Substitutions in a nanobody against complement C1q-like protein 4

Target, complement C1q-like protein 4 from oysters (Ostreidae), possibly a single domain: MNALVNVSTRIGFTAGATSINTTWNSGTLVFPKVITNVGNGYNPSDGVFTAPRAGVYVFFVNVQGYNTQTIYVDIVLNGAIKVRTMANTYYDAGPNLAVLSLQRGDRVWIKHYSGQGYTTHSDSPITTFSGFLI

Starting nanobody: QVQLVETGGGLVQAGGSLRLSCAASGNISSVVVYGWFRQAPGKQRELVAAIVIRNITWYADSVKGRFTISRDNTKGSVYLQMNSLKPEDTAVYYCAAITFSSMRGGYDYWGRGTQVTVSS

The predicted pose of the binder on its target:
């Protein structure tokens, strides 16, 4: 059996939003509940993933609309919008993903575009941001 | 648990084509990413192509335009079509998978590899 498997660097994170009505109507969306952060690229204080090494990454975002509000958010790389998603009203879900080639130090975050997102008050967040090296 | 078996390697002249197949079995509904890696002697293993859910694909610059990754929706098979092969494509090629339970970065399931040799 070839023992070459699993020698690759492991980098991946999942973070969630757990408070309703915090900063979910402007700016960089911060996901403070760290579920995993292998490689320590995600900073829960500012909501930014900084790539610890160059490579190809997948990023996922899921948002939900709050009551009669929709929400639109962007996955951004160094400030440039790469993909947008939206969730309709009444807690509809708005997932999307991007596959991005990054250099070491590149920054990826979720940027608010419009509307208001739904979060949870529990340890099981619905509104999440994830990424991992492939 | 996912098992991956590669076939289709061999010897081919420069400019030729090969099609690699990866038969996936087991809990394949949990797979998020299939990747084709290659490793030449004395070199580090490198990702050459990947296919993500919803058939989003990625290619390394060294193979873009020459290699095509695809999957068969009914069989769980993954393919790498390699055209316009060059001697520098000579390597052992591995199929690998990331599952939902492994989305912490890194491939948890690997095939044994298949040799591709491109002669000048």
């Amino acid at each position: 059996m070839n023992a070459l498997v699993n020698v690759s660097t492991r980098i991946g994170f999942t973070a969630g939003a757990t408070s309703i009505n915090t900063t979910w109507n402007s700016g960089t969306l911060v996901f403070p509940k760290v579920i995993t952060n292998v490689g320590n690229g995600y900073n829960p204080s500012d909501g930014v993933f900084t790539a610890p090494r160059a490579g190809v990454y997948v990023f996922f975002v899921n948002v939900q609309g709050y009551n009669t509000q929709t929400i639109y958010v962007d996955i951004v790389l160094n400030g440039a919008i790469k993909v947008r998603t939206m969730a309709n009203t009444y807690y509809d879900a708005g997932p999307n993903l991007a596959v991005l080639s990054l250099q070491r130090g590149d920054r990826v975050w979720i940027k608010h575009y419009s509307g208001q997102g739904y979060t949870t008050h529990s340890d099981s967040p619905i509104t999440t941001f994830s990424g991992f090296l492939i | 648990q996912v098992q991956l078996v590669e076939t289709g390697g061999g010897l081919v002249q420069a400019g030729g084509s090969l099609r690699l197949s990866c038969a996936a079995s087991g809990n394949i509904s949990s797979v998020v990413v299939y990747g084709w890696f290659r490793q030449a002697p004395g070199k580090q293993r490198e990702l050459v192509a990947a296919i993500v859910i919803r058939n989003i694909t990625w290619y390394a610059d060294s193979v873009k335009g020459r290699f095509t990754i695809s999957r068969d929706n009914t069989k769980g098979s993954v393919y790498l079509q390699m055209n316009s092969l060059k001697p520098e494509d000579t390597a052992v090629y591995y199929c690998a998978a990331i599952t939902f339970s492994s989305m912490r970065g890194g491939y948890d399931y690997w095939g044994r590899g298949t040799q591709v040799t491109v002669s000048s």

Numbering is sequential along each chain rather than following an antibody scheme. All structures and binding outcomes here are computed, not measured.

The site is a largely hydrophobic strand surface bordered by the target's Arg10 and terminal Ile134. Initially, the binder's CDR2 covers target Val56, Val58, Leu97 and Val99, while CDR1 and CDR3 meet target Phe132 and Ile134. Each variant is made from, and compared with, the best design so far, called the working design.

V52L and I56S change CDR2, where Val52 rests on target Val58 and Ile56 on target Leu97 and Val99. The predicted call is that binding is sharply down. No reliable pose emerges. Leucine may crowd the surface, or serine may leave it uncovered, but the two effects cannot be separated.

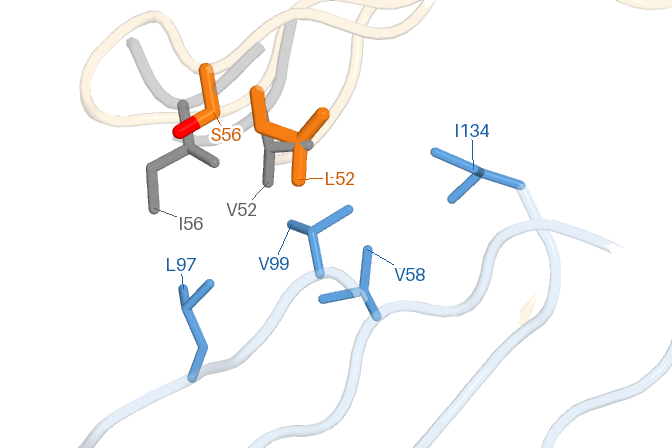
V52L and I56S near target Val58, Leu97 and Val99, with old side chains gray, new ones orange and target residues blue. Only one of the repeated predictions is pictured each time, with dashes for its possible hydrogen bonds; the discussion ignores those that don't recur across predictions.

Y107L replaces a CDR3 tyrosine lying against target Ile134. The computed result is an improvement, and this becomes the working design. Leu107 only grazes target Arg10, but the pose shifts. Binder Val32, Leu47 and Phe100 gain target Phe132, Val56 and Gly12 respectively, while binder Ile53, Ile56 and Met103 lose target Leu97, Val99 and Phe132. The smaller side chain probably helps by letting the nanobody reseat.

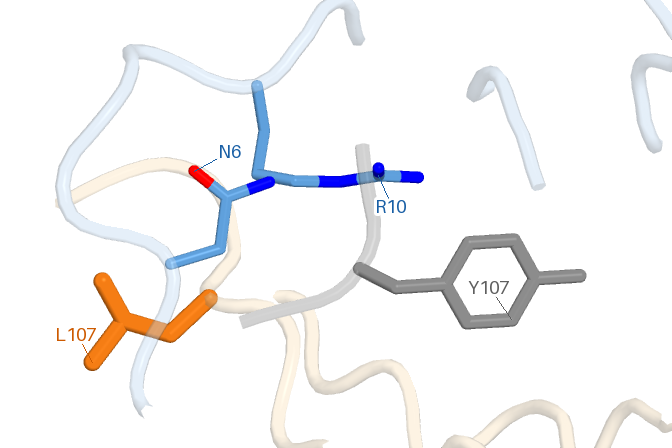
Y107L near target Asn6 and Arg10, with the old binder laid onto the new pose.

V33M and Y109M alter a CDR1 valine touching target Phe132 and Ile134 and a CDR3 tyrosine touching target Val5. The predicted verdict is strongly detrimental. The complex cannot be modelled with confidence. A long methionine may not fit where the compact valine sits, although either substitution could be responsible.

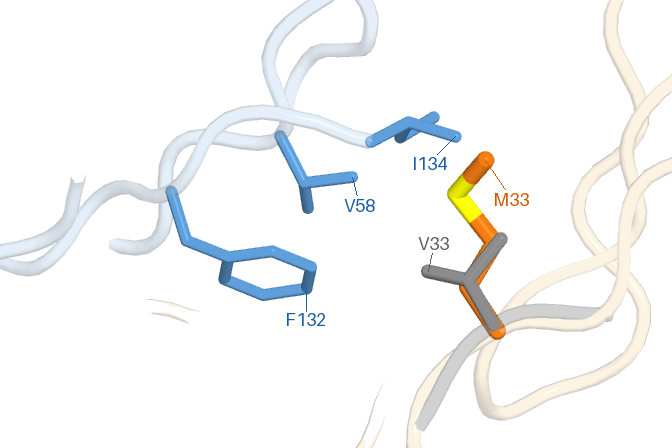
V33M near target Val58, Phe132 and Ile134, with the variant laid onto the earlier pose.

W58I replaces the CDR2 tryptophan spanning target Val56 and Val99. Predicted binding falls steeply, and no dependable pose remains. Isoleucine is also hydrophobic, so the likely loss is the broad, flat ring that covers both valines.

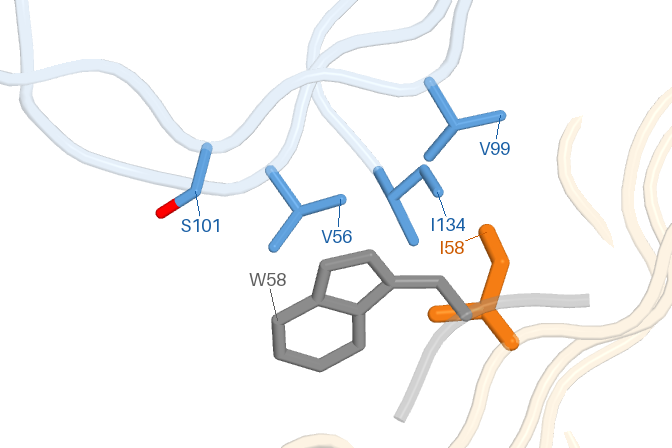
W58I near target Val56, Val99, Ser101 and Ile134.

I53V shortens a CDR2 residue that now leans on target Phe60. In the prediction this is a neutral change, and it is not kept. Val53 just brushes target Phe60 and Leu97, suggesting that close packing here contributes little.

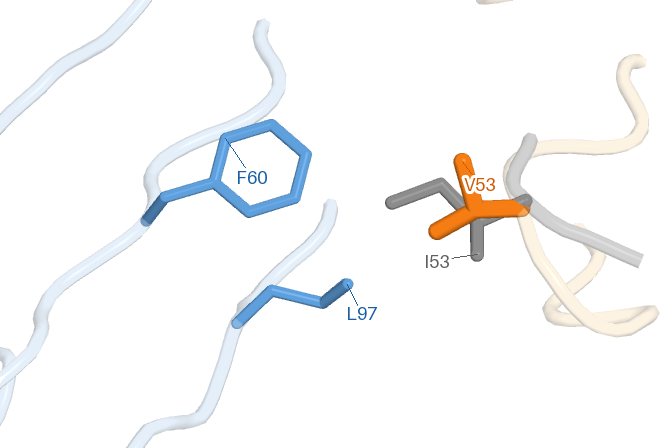
I53V beside target Phe60 and Leu97.

A50M and W58I change CDR2 at Ala50, which touches target Ile134, and again at the tryptophan over target Val56 and Val99. The pair is predicted to be highly detrimental, with no trustworthy pose. W58I does this alone, so methionine offers no rescue, and its own effect is unknown.

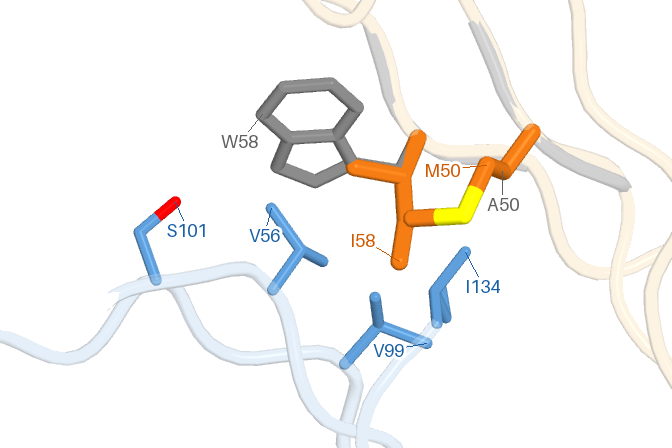
A50M and W58I near target Val56, Val99 and Ile134, with the variant laid onto the earlier pose.

G106A and L107F enlarge neighbouring CDR3 residues, both in faint contact with target Arg10. The computed call is that binding is far lower. The nanobody finds no convincing placement. A ring at 107 may undo what leucine allowed, though this pair does not isolate it.

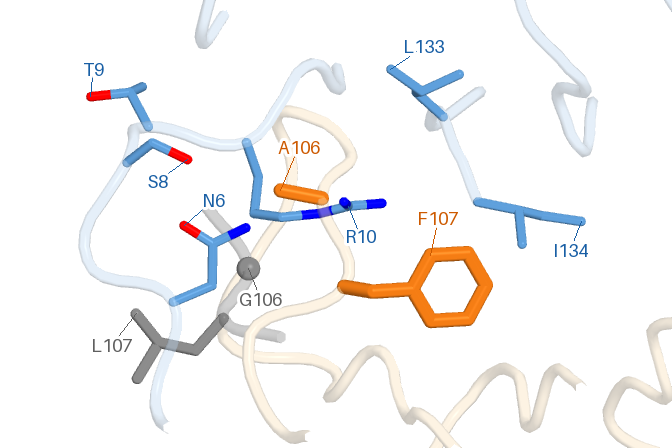
G106A and L107F near target Ser8, Thr9 and Arg10, with the variant laid onto the earlier pose.

I53M and D108K replace the CDR2 isoleucine on target Phe60 and a CDR3 aspartate that packs against target Arg10 and forms a salt bridge with it. The prediction is an improvement, and both enter the working design. In a shifted pose, Met53 skims target Leu97 and Lys108 lies on target Ile134. Binder Phe100 leaves target Gly12 and Thr36, and binder Tyr109 leaves target Val5. The salt bridge appears dispensable, but the contacts do not explain the gain, and neither substitution can be credited alone.

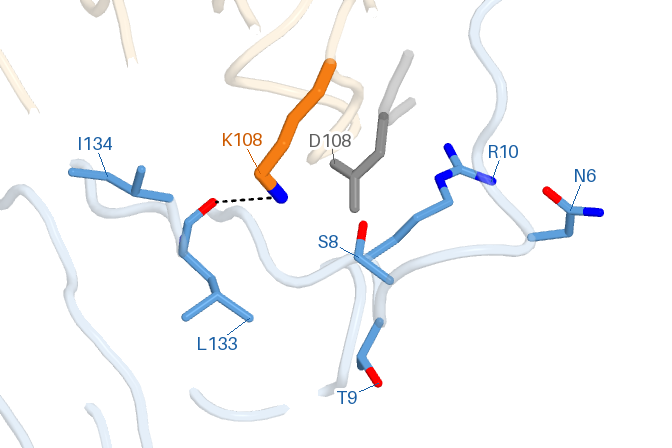
D108K near target Arg10, Leu133 and Ile134.

G106Y puts a large ring on the CDR3 glycine that lightly meets target Arg10, Ile11 and Gly12. The modelled verdict is beneficial, and Tyr106 is carried forward. It packs against target Arg10, Gly12 and Phe132, hydrogen-bonds to target Thr14, and pairs its backbone with that of Arg10. As the pose moves, binder Leu107 reaches target Thr9, and binder Lys108 forms a backbone hydrogen bond with target Ser8, despite lying near the like-charged Arg10. CDR3 now seems to run along the target strand, which probably accounts for the gain.

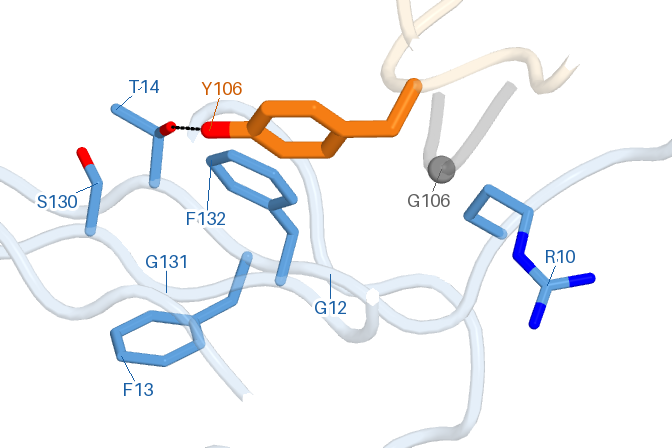
G106Y near target Arg10, Gly12, Thr14 and Phe132.

L107Y restores the original tyrosine in place of the leucine now on target Thr9. Binding is predicted to drop sharply, and no credible pose is found. The starting pose accommodates this ring, but the present arrangement of CDR3 apparently does not.

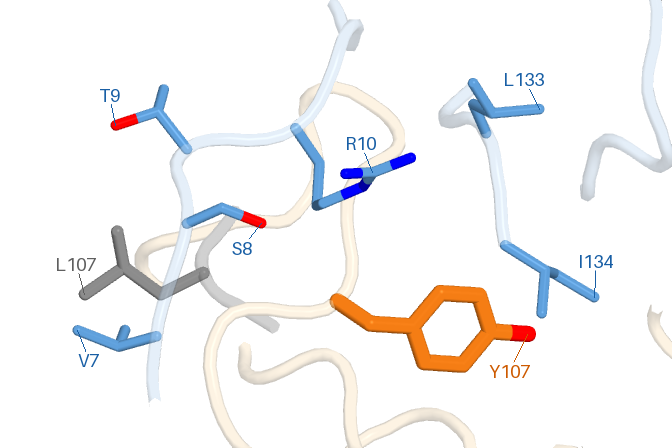
L107Y near target Ser8, Thr9 and Arg10, with the variant laid onto the earlier pose.

Y106S removes the binder ring that contacts target Arg10, Gly12, Thr14 and Phe132. The computed outcome is a setback. Ser106 hydrogen-bonds to the backbone of target Ile11 and Leu133 instead, and the pose shifts. Binder Met103, Arg104 and Lys108 find new packing, but Val32 loses target Phe132, Leu107 loses target Thr9, and Lys108 loses its bond to target Ser8. The hydroxyl may draw the loop out of register.

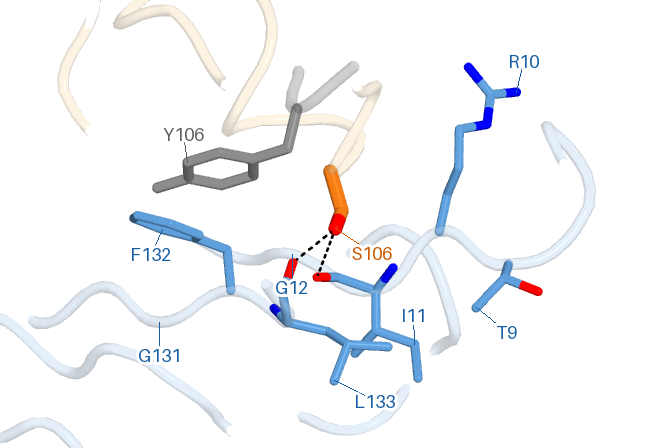
Y106S near target Arg10, Ile11, Phe132 and Leu133.

L107F tests a ring without a hydroxyl in place of the binder leucine on target Thr9. The predicted verdict is severely detrimental, again without a reliable pose. Since phenylalanine and tyrosine behave alike in this background, ring bulk is the likely cause.

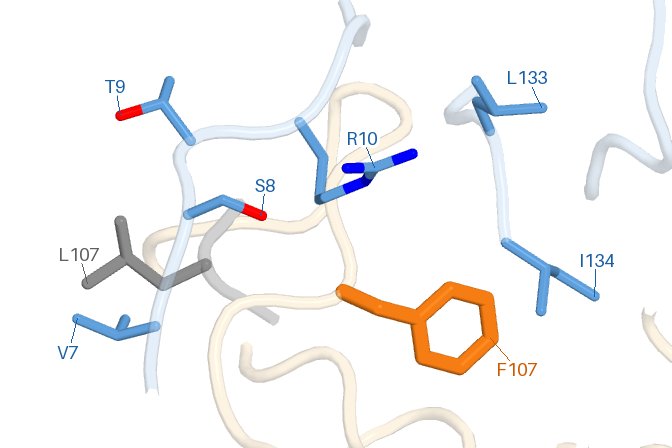
L107F near target Ser8, Thr9 and Arg10, with the variant laid onto the earlier pose.

Y106H places a smaller, more polar ring where the binder tyrosine meets target Arg10, Gly12, Thr14 and Phe132. The modelled call is that binding is down. His106 still touches Phe132, and both it and binder Arg104 have backbone-mediated bonds to target Arg10. However, the backbone-to-backbone pairing with target Arg10 and Ser8 disappears as the pose shifts, along with Leu107's contact on target Thr9. As with serine, lost register may be the cost.

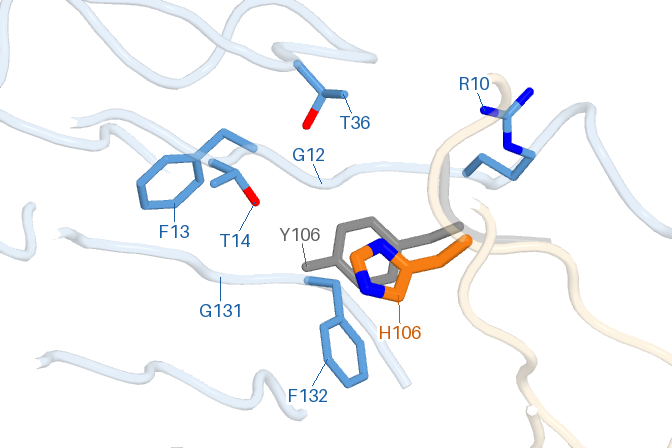
Y106H near target Arg10, Gly12, Thr14 and Phe132.

Y106A trims the same binder tyrosine, with its reach to target Gly12 and Thr14, to a methyl group. The predicted change is neutral, and the working design keeps tyrosine. Ala106 retains the backbone pairing with target Arg10 and packs on Arg10 and Phe132. Binder Phe100 gains target Ser130 and Phe132, and binder Ser102 gains target Thr14. The ring thus seems optional when the backbone stays in place and neighbours fill in.

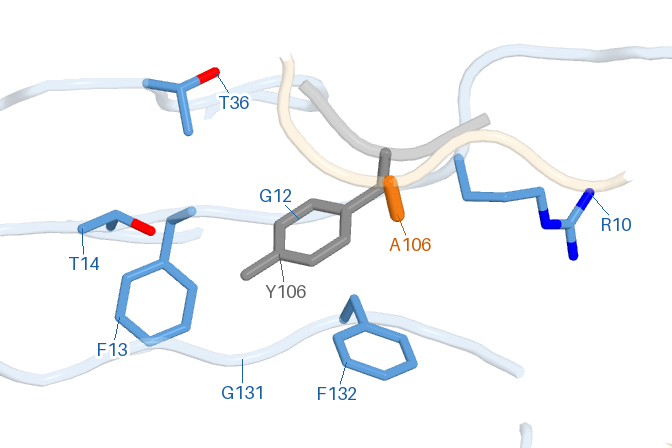
Y106A near target Arg10, Gly12, Thr14 and Phe132.

L107P introduces proline at the CDR3 position resting on target Thr9. The calculation indicates a setback. Pro107 hardly reaches target Arg10, and although binder Lys108 gains target Ile134, the flanking backbone bonds to target Ser8 and Arg10 both vanish. Proline's constrained backbone probably disrupts the strand pairing.

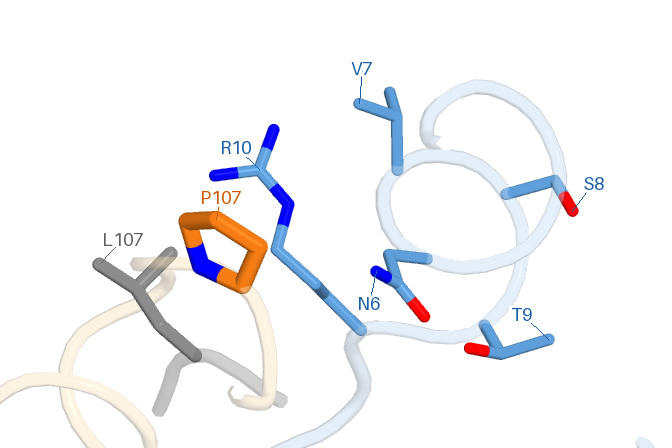
L107P beside target Ser8, Thr9 and Arg10.

Y109T replaces the CDR3 tyrosine now lying on target Val7. The predicted verdict is inconsequential, and it is not adopted. Thr109 keeps that contact, and binder Trp110 adds packing on target Asn6. A small, strand-friendly side chain appears sufficient here.

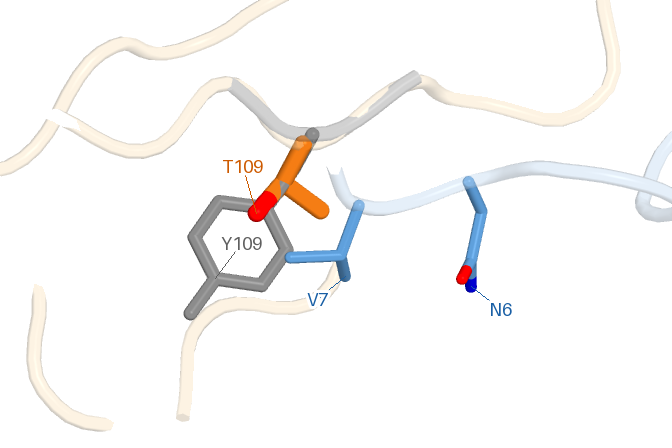
Y109T beside target Asn6 and Val7.

V32I and L107Y enlarge the CDR1 valine on target Phe132 and the CDR3 leucine on target Thr9. Computed binding is far down, with no settled pose. L107Y alone has the same effect, so little can be inferred about Ile32.

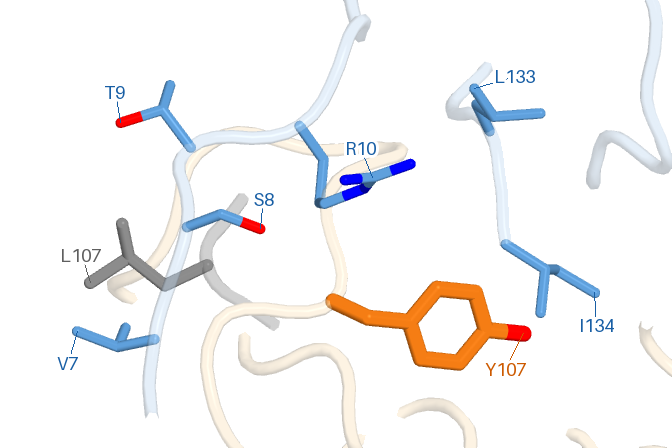
L107Y near target Ser8, Thr9 and Arg10, with the variant laid onto the earlier pose.

I98R puts a charge on the CDR3 position that packs against target Phe132 and Ile134. The prediction is a large setback. Arg98 keeps Ile134 and hydrogen-bonds to the backbone of target Leu133, while binder Lys108 bonds to the backbone of Ile134. Yet Arg98 loses Phe132, binder Tyr106 lets go of target Arg10, and Leu107 leaves target Thr9. The new polar bonds apparently cannot repay the lost packing and strand pairing.

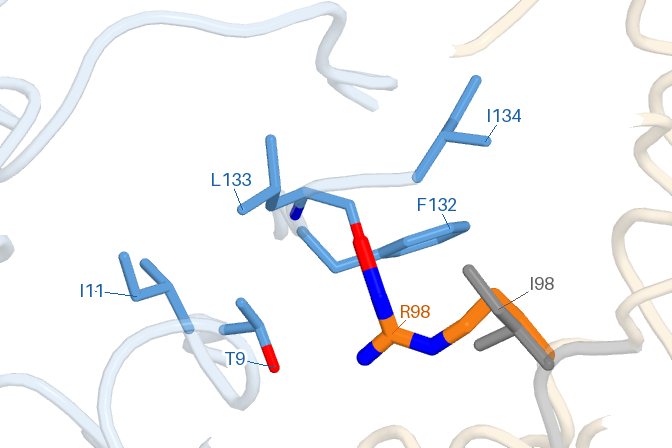
I98R near target Phe132, Leu133 and Ile134.

The best design carries I53M, G106Y, Y107L and D108K. It is predicted to bind far better than the start, with moderate confidence in the modelled interface.

Final nanobody: QVQLVETGGGLVQAGGSLRLSCAASGNISSVVVYGWFRQAPGKQRELVAAIVMRNITWYADSVKGRFTISRDNTKGSVYLQMNSLKPEDTAVYYCAAITFSSMRGYLKYWGRGTQVTVSS

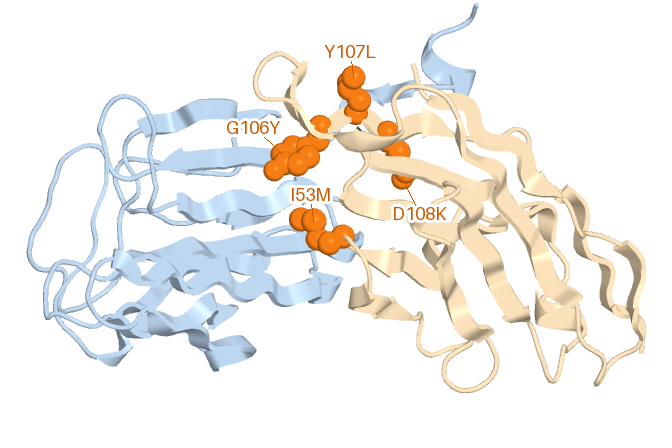
The final complex, with the target pale blue, the binder pale orange and side chains that differ from the start shown as orange spheres.

The predictions favor a binder that combines hydrophobic cover with backbone pairing. Binder Val32, Val33, Phe37, Leu47 and Ile98 gather around target Phe132 and Ile134, while Val52, Ile56 and Trp58 cover target Val56, Val58, Leu97 and Val99. Single substitutions support a broad aromatic at binder position 58 and a nonpolar side chain at 98. The evidence for keeping Val33, Val52 and Ile56 comes only from paired changes.

Along the target strand, the favored pose joins the backbones of binder residues 106, 108 and 110 to target Arg10, Ser8 and Asn6. Tyrosine or alanine suits binder position 106, and leucine suits 107. Positions 53 and 109 tolerate the smaller residues tried, and 108 need not form a salt bridge with target Arg10. In this pose, the predictions argue against serine or histidine at 106, aromatics or proline at 107, isoleucine at 58 and arginine at 98.